Shaping an antibody Fv against ThiS

This site on ThiS, a thiamine biosynthesis protein from Actinomycetota, posed a problem of mixed chemistry. Aliphatic side chains on a helix and nearby strands lay among charged residues and polar loops, so a binder had to cover nonpolar surface while finding partners for the polar groups it buried. All structures and outcomes described here came from computation, and none was measured.

Target sequence: MEVTVNGASRTLPPATTLADLVSSITEMSRGIAVAVNGAVVPRPGWPDTTLRPGDQVEVLTAAQGG

Starting Fv, numbered sequentially along each chain: VH: EVQLVQSGAEVKKPGASVKVSCKASGYTFTNYYIHWVRQAPGQGLEWIGGIGPLDGDAFYRRKFQGRVTMTADTSTSTVYMELSSLRSEDTAVYYCARSDAVSPLGFDYWGQGTLVTVSS VL: DVQVTQSPSSLSASVGDRVTITCRSSQSLTKKIIFIHLSWYLHKPGKAPQLLIYEASNRASGVPDRFSGSGSGTDFTLTISSLQPEDFATYYCQQRIKKTHTFGQGTKVEIK

Predicted structure:
């Protein structure tokens, strides 16, 4: 399935969760903010957030997100 | 302009410790890991470890665990690497380098290197 | 630990030659999520290493088009399409798996 991550198109396996995506990008677990389609997803929700085709994901450090 | 400026050369005896600094400027310090990489004479590049300045989480190559400590001072945008129980094989040029915390962009900017010489 | 092996360890070449360097990992870099943490660096004595390629195939800013990267899984390649005088250096691949970064042993490209 295809999603956008920080403005770049990515092909992901089916049933990829937000937790899977974040762990692939960064080793940091604190100070990371994530939004899917403009809506912030808190860290406890990452394992339960399954990405769908066309989702737009933003992964930022907390300083960038301000 | 992004710069990583390291402290000057060090000469140490076996069994001593060395602390090398890496001062960052020209970017948002807390958005990047800082890594340490060394090159001993006639050898290749060897990754030692890294630190996330925002969260302060340090992580080390297994071979260096117990001998290396990395710390960050966000107020001065400076990272420190301390290597203890020095041996002659620790003689090397030590580099700091940054990597983006949330993008797989590699180590895009490097410090100038710090020669550490361990001799009896 | 993951092992990263470059081939060849050294080579002699002339200006204008096509040069190919390979990097092989003991563990696949393309698992569940496709962010390939494989980079290539150029290193000259007395200078800091310079990033050439990230994510296996993307040129870093300011890197000439003669440098290209390819590969997936365990096998990756850096190609210099037409070697220039400034390209005589040692080249390193680097991979990341989890928090650990590993450099290959290096490939020295020397003037023939």

At the outset, the light chain covered the target helix around S24 and reached R10, while the heavy chain met the T26 to G31 loop and the strand bearing V59 and T61. Below, binder residues are called heavy or light, and unqualified residues are the target's.

The first design combined Y to K at heavy position 33 (CDR-H1) with V to Y at heavy 102 (CDR-H3), and was predicted to bind far more weakly than the start. The original tyrosine had hydrogen bonded to T26 and the M28 backbone, and the valine had rested against V59. No reliable complex emerged, and the two effects could not be separated.

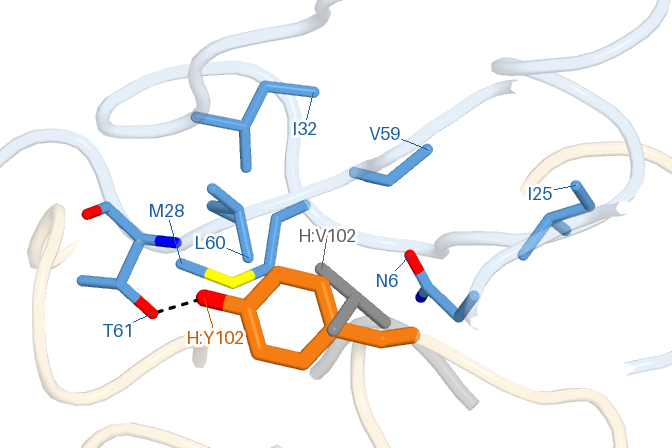
V to Y at heavy 102 near V59 and T61, with the old side chain gray, the new one orange and target residues blue. The close-ups each come from a single predicted structure, whose polar contacts are dashed; the text goes by what most predictions agree on, which may be fewer bonds.

Y to F at heavy 33, A to T at heavy 101 (CDR-H3) and R to T at light 96 (CDR-L3) together gave a predicted loss. They removed the tyrosine hydroxyl and an arginine that had bonded to the S24 backbone, and added a branched side chain beside T26. The binding arrangement was too uncertain to interpret.

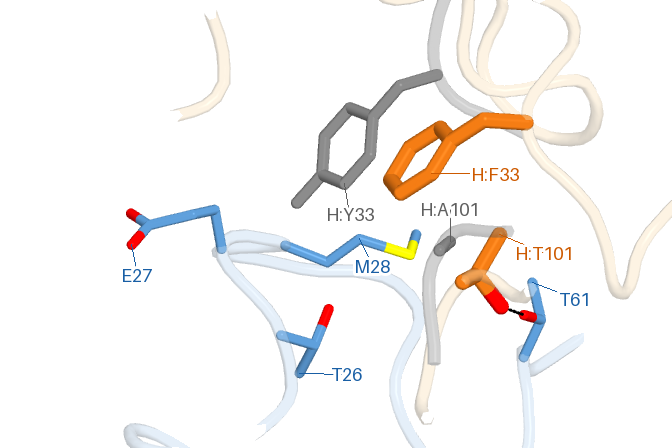
A to T at heavy 101 and Y to F at heavy 33, with T26, E27 and M28.

S to R at heavy 99, in CDR-H3, made the Fv more likely to bind, by the model. Serine had no steady partner, whereas arginine reached E27 and formed a salt bridge, probably the source of the gain. Heavy Y33 also settled against E27, and heavy L54 against A63. This became the working design.

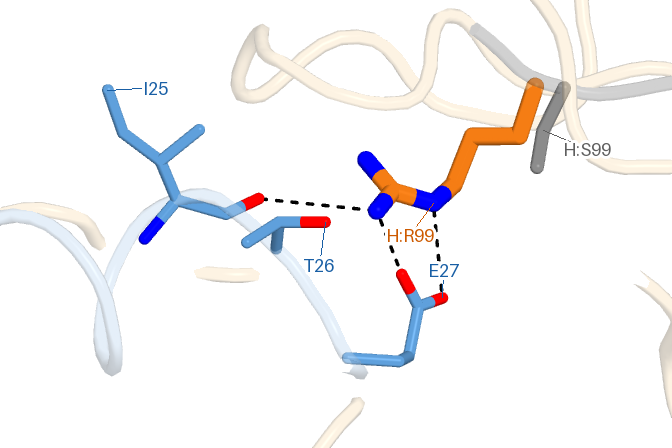
S to R at heavy 99, beside I25, T26 and E27.

On that background, Y to F at heavy 33 with A to L at heavy 101 was predicted to bind more weakly. Phenylalanine still lay against E27 and M28 but gave up the tyrosine's hydrogen bonds. Leucine kept the backbone bond to T26 and added contact with T61. Either replacement could have been responsible.

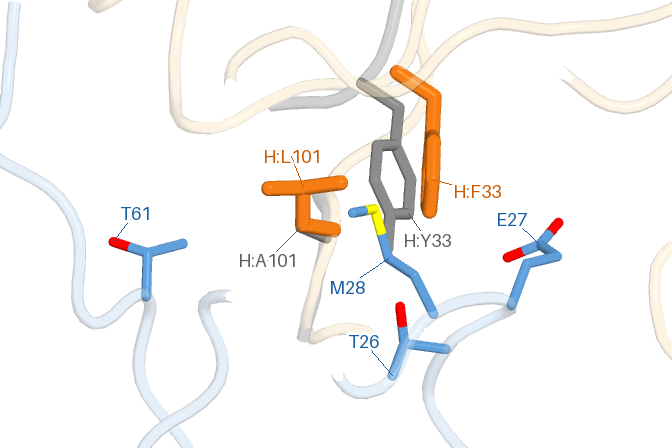
Y to F at heavy 33 and A to L at heavy 101, with T26, M28 and T61.

R to G at heavy 99 brought a predicted loss. The E27 salt bridge disappeared, along with bonds from heavy Y33 to T26, heavy V102 to N6 and light K32 to D20. This suggested that the arginine also helped seat the wider interface.

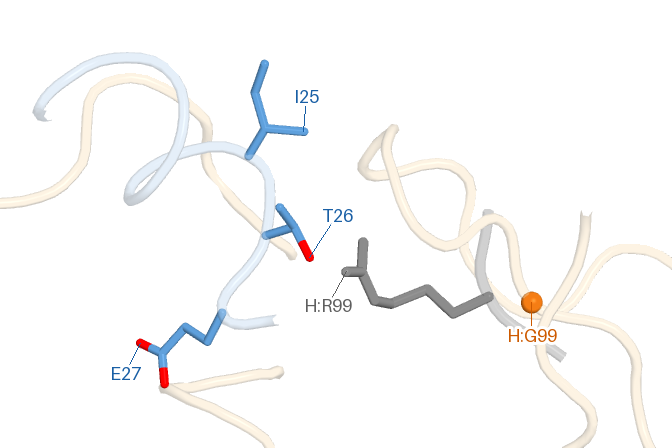
R to G at heavy 99, beside T26 and E27.

The next design carried N to T at heavy 31 (CDR-H1), L to Q at heavy 54 (CDR-H2) and F to Q at light 35 (CDR-L1). By the model, it was far less likely to bind. The asparagine had bonded to T61, the leucine had touched A63, and the phenylalanine had covered R10, L21, S24 and I25. Making hydrophobic contacts polar was a plausible cause, though no dependable structure was available to confirm it.

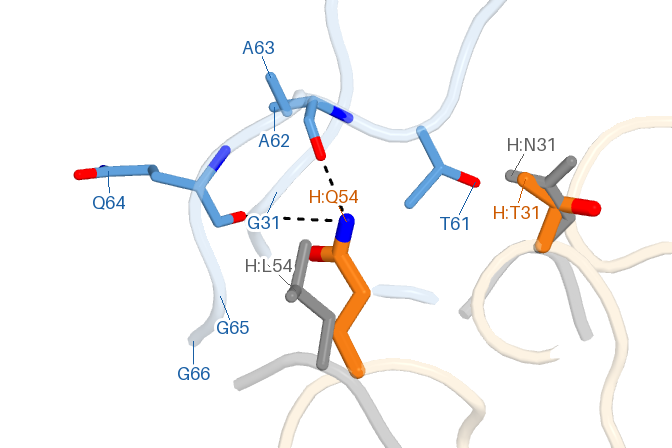
L to Q at heavy 54 and N to T at heavy 31, near G31, T61 and A63.

D to E at heavy 57, in CDR-H2, left predicted binding about the same. The longer acid reached M28 where aspartate had no lasting contact, but this apparently added little, and it was not kept.

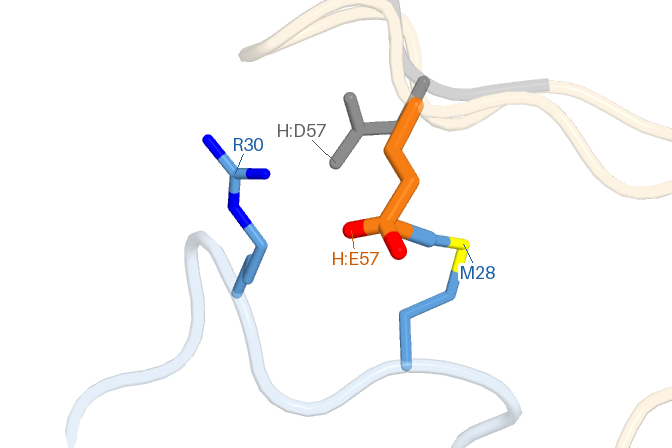
D to E at heavy 57, with M28 and R30.

F to A at light 35 with K to L at light 99 (CDR-L3) weakened predicted binding. Leucine lay against E27 as lysine had, but alanine only grazed R10 and S24, and heavy Y33 lost its hydrogen bonds. The missing ring over L21 and I25 seemed the likelier cause, although it was not tested alone.

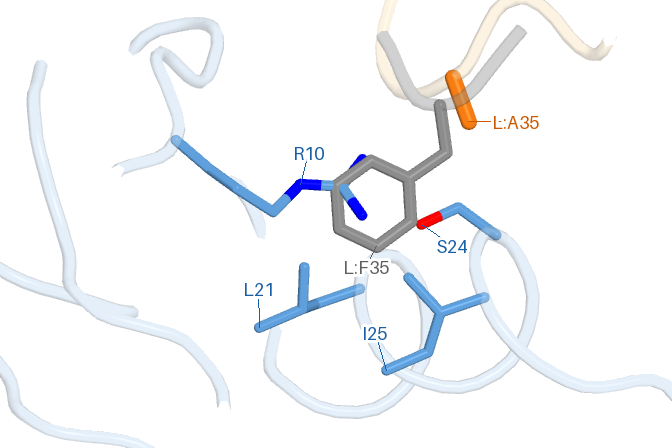
F to A at light 35, facing R10, L21, S24 and I25.

F to T at heavy 59, in CDR-H2, made no appreciable difference to the prediction. The ring's contact with E27 vanished, as did the heavy Y33 hydrogen bonds, while heavy A101 gained contact with M28. The ring appeared dispensable, but the working design retained it.

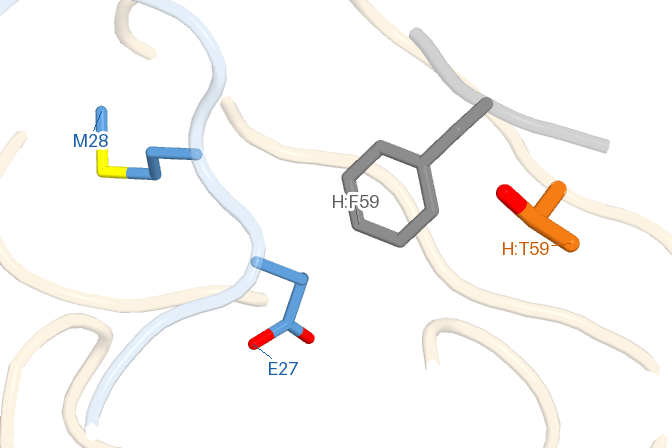
F to T at heavy 59, near E27 and M28.

V to K at heavy 102 produced a large predicted loss. Valine had sat against V59 with its backbone bonded to N6, and the lysine variant could not be placed with confidence. A long, charged side chain probably suited this largely aliphatic patch poorly.

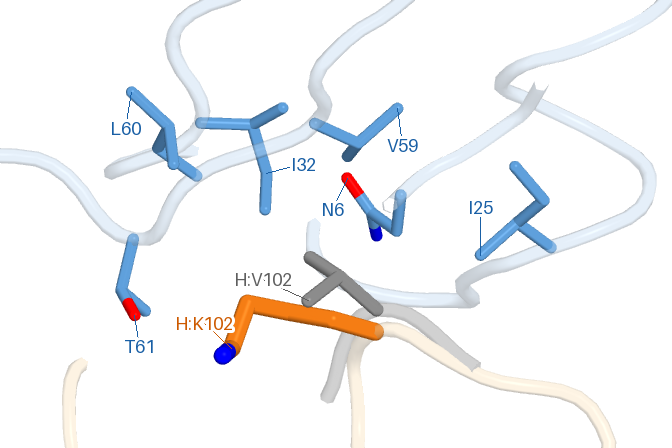
V to K at heavy 102, among N6, I25, I32 and V59.

With E to D at light 55 (CDR-L2) and R to H at light 96, the Fv was predicted to bind far more weakly. The glutamate had paired with R10, and the arginine with E27 and the backbone of S23 and T26. Shorter side chains might have missed these partners, and histidine is mostly uncharged, but the modelled complex was unreliable.

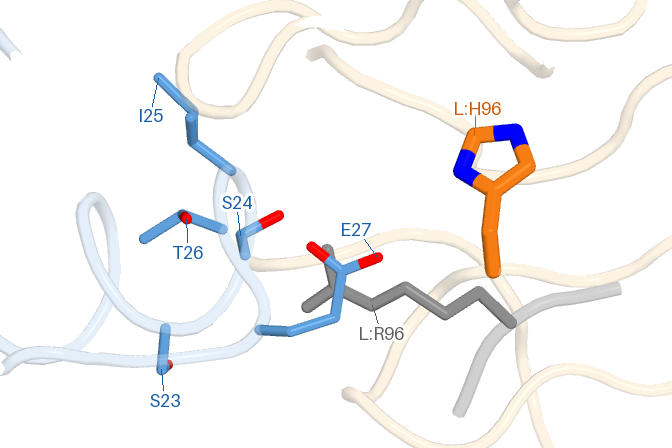
R to H at light 96, laid onto the earlier design's pose, near S23, T26 and E27.

N to D at heavy 31 with A to L at heavy 101 was less likely to bind, by the model. The hydrogen bonds to T61 and T26 survived, and both new side chains pressed against T61. The contacts did not explain the loss.

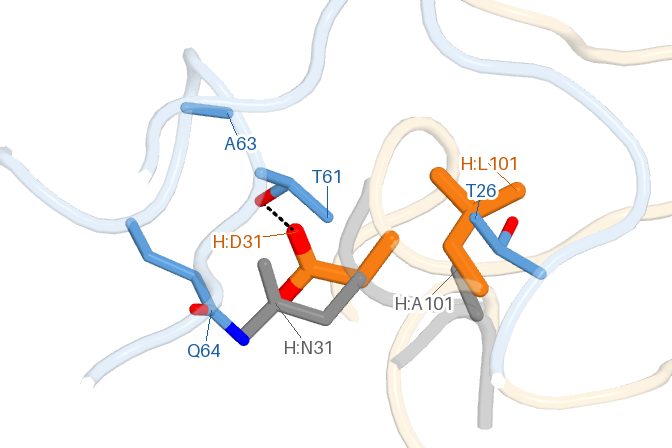
A to L at heavy 101 and N to D at heavy 31, with T26 and T61.

A to G at heavy 101, joined in CDR-L1 by K to Y at light 32 and I to L at light 34, gave a predicted loss. Glycine kept the backbone bond to T26, and leucine spread from L12 onto the helix, but tyrosine abandoned the lysine's salt bridge with D20. That lost pairing, or a more flexible CDR-H3, may have outweighed the new packing.

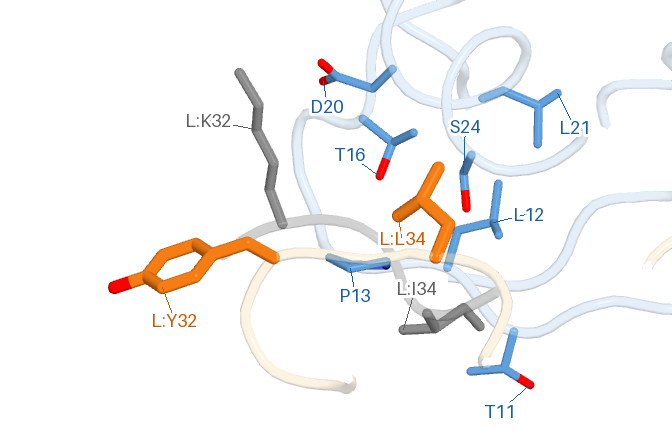
I to L at light 34 and K to Y at light 32, near L12, D20 and S24.

Predicted binding was essentially unchanged by T to Y at heavy 30, in CDR-H1. Both residues merely brushed T61, suggesting a peripheral position, and heavy Y33 lost its bond to T26. The threonine stayed.

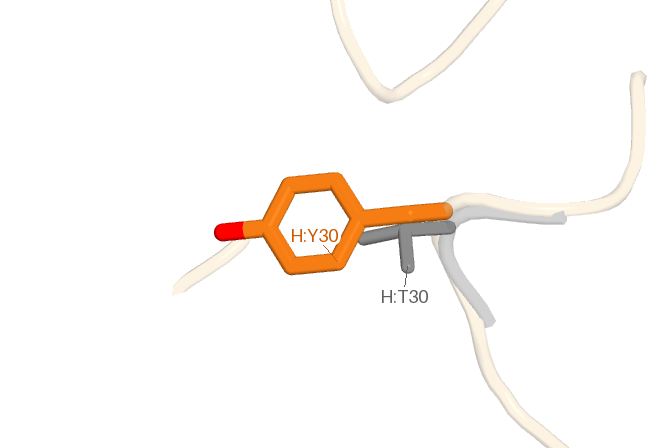
T to Y at heavy 30, with no target residue close enough to be drawn.

H to N at heavy 35 (CDR-H1) with F to P at light 35 made binding far less likely, by the model. The histidine had only skimmed E27, whereas the phenylalanine had lain broadly across the helix. Proline may have both removed that cover and distorted CDR-L1, but no trustworthy structure resulted.

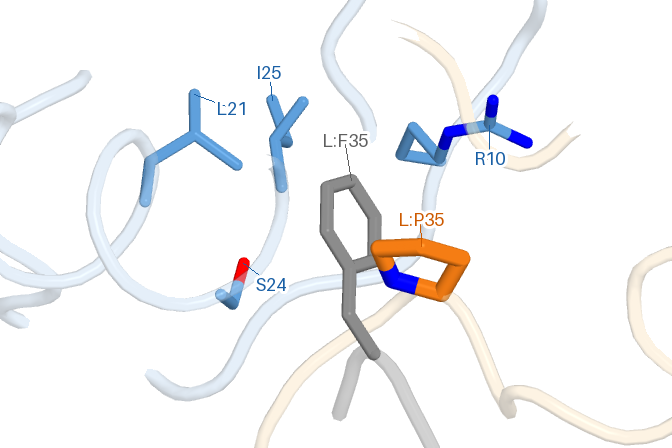
F to P at light 35, facing R10, L21, S24 and I25.

D to N at heavy 55 (CDR-H2), P to T at heavy 104 (CDR-H3) and I to L at light 34 yielded a predicted gain. Asparagine lay more fully against R30, while threonine, like proline, hardly reached R10. Where isoleucine had met only L12, leucine also contacted P13, T16, D20, L21 and S24, and its backbone bonded to S24. Heavy H35 gained a hydrogen bond to E27. The leucine's altered branching offered an attractive explanation, but its share was not isolated. All three replacements entered the working design.

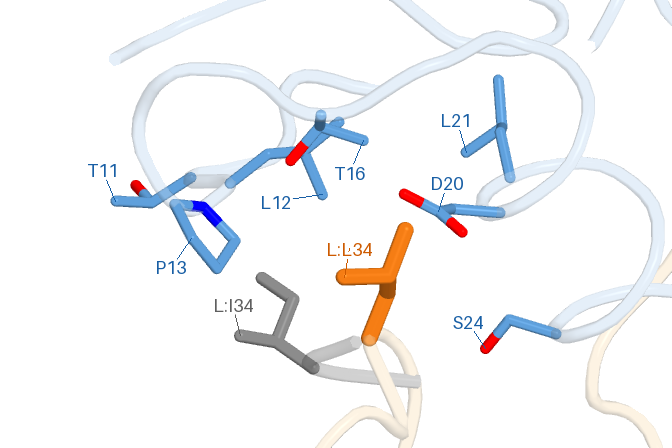
I to L at light 34, among L12, P13, T16, D20, L21 and S24.

Y to I at heavy 33 with I to N at light 33 (CDR-L1) was predicted to bind more tightly. The new isoleucine preserved packing against E27 and M28 without the tyrosine's hydrogen bonds, and light 33 remained at the edge of S24. Light K99 gained a bond to S29, but other contacts fell away, leaving the reason for the gain unclear. Both replacements were carried forward.

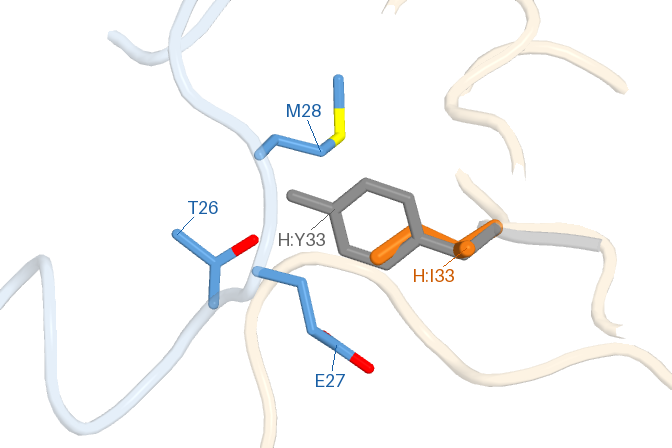
Y to I at heavy 33, beside T26, E27 and M28.

I to V at heavy 33 with E to P at light 55 led to a predicted loss. The smaller valine held M28 but no longer reached E27, and proline forfeited the salt bridge with R10. Light L34 also lost its contact with L21 and its bond to S24. Reduced packing and the lost charge pair could both have contributed.

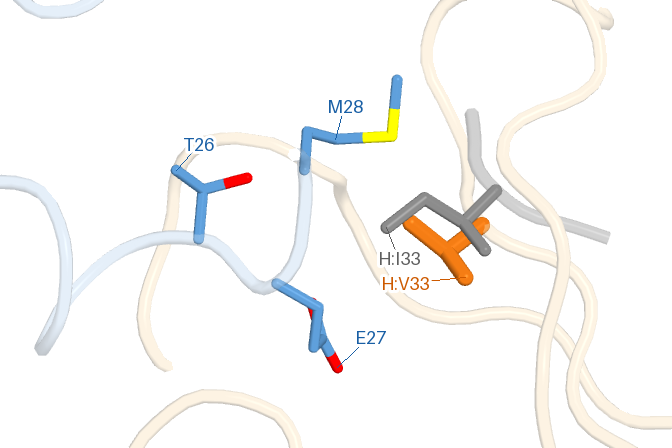
I to V at heavy 33, beside T26, E27 and M28.

The best design overall therefore carried heavy I33, N55, R99 and T104 with light N33 and L34. It was far more likely to bind than the start, by the model, and its interface was confidently predicted.

Its sequence: VH: EVQLVQSGAEVKKPGASVKVSCKASGYTFTNYIIHWVRQAPGQGLEWIGGIGPLNGDAFYRRKFQGRVTMTADTSTSTVYMELSSLRSEDTAVYYCARRDAVSTLGFDYWGQGTLVTVSS VL: DVQVTQSPSSLSASVGDRVTITCRSSQSLTKKNLFIHLSWYLHKPGKAPQLLIYEASNRASGVPDRFSGSGSGTDFTLTISSLQPEDFATYYCQQRIKKTHTFGQGTKVEIK

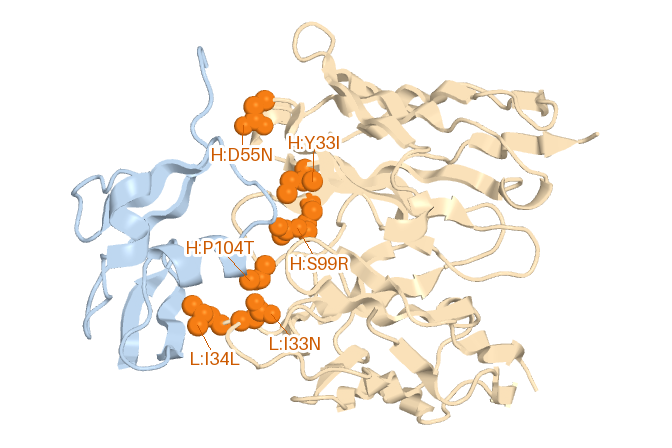
The whole final complex, with the target pale blue, the binder pale orange and side chains that differ from the start as orange spheres.

The predictions favored hydrophobic cover over L12, L21 and I25, supplied by leucine at light 34 and an aromatic ring at light 35, and a compact nonpolar residue at heavy 102 against V59. Around these they favored complementary polar groups: arginine at heavy 99 for E27, the only gain traced to a single replacement, and, less directly, glutamate at light 55 for R10 and arginine at light 96 for the backbone at the helix end. Heavy 33 was well served by isoleucine against E27 and M28, with no hydrogen bond required.

The predictions argued against lysine at heavy 102 and glycine at heavy 99. Designs that removed the light 35 ring, altered heavy A101, or replaced light K32, E55 or R96 also fared worse, though always with other replacements present. Heavy 30, 57 and 59 tolerated the changes tried, and added contact alone was no guarantee of a predicted gain.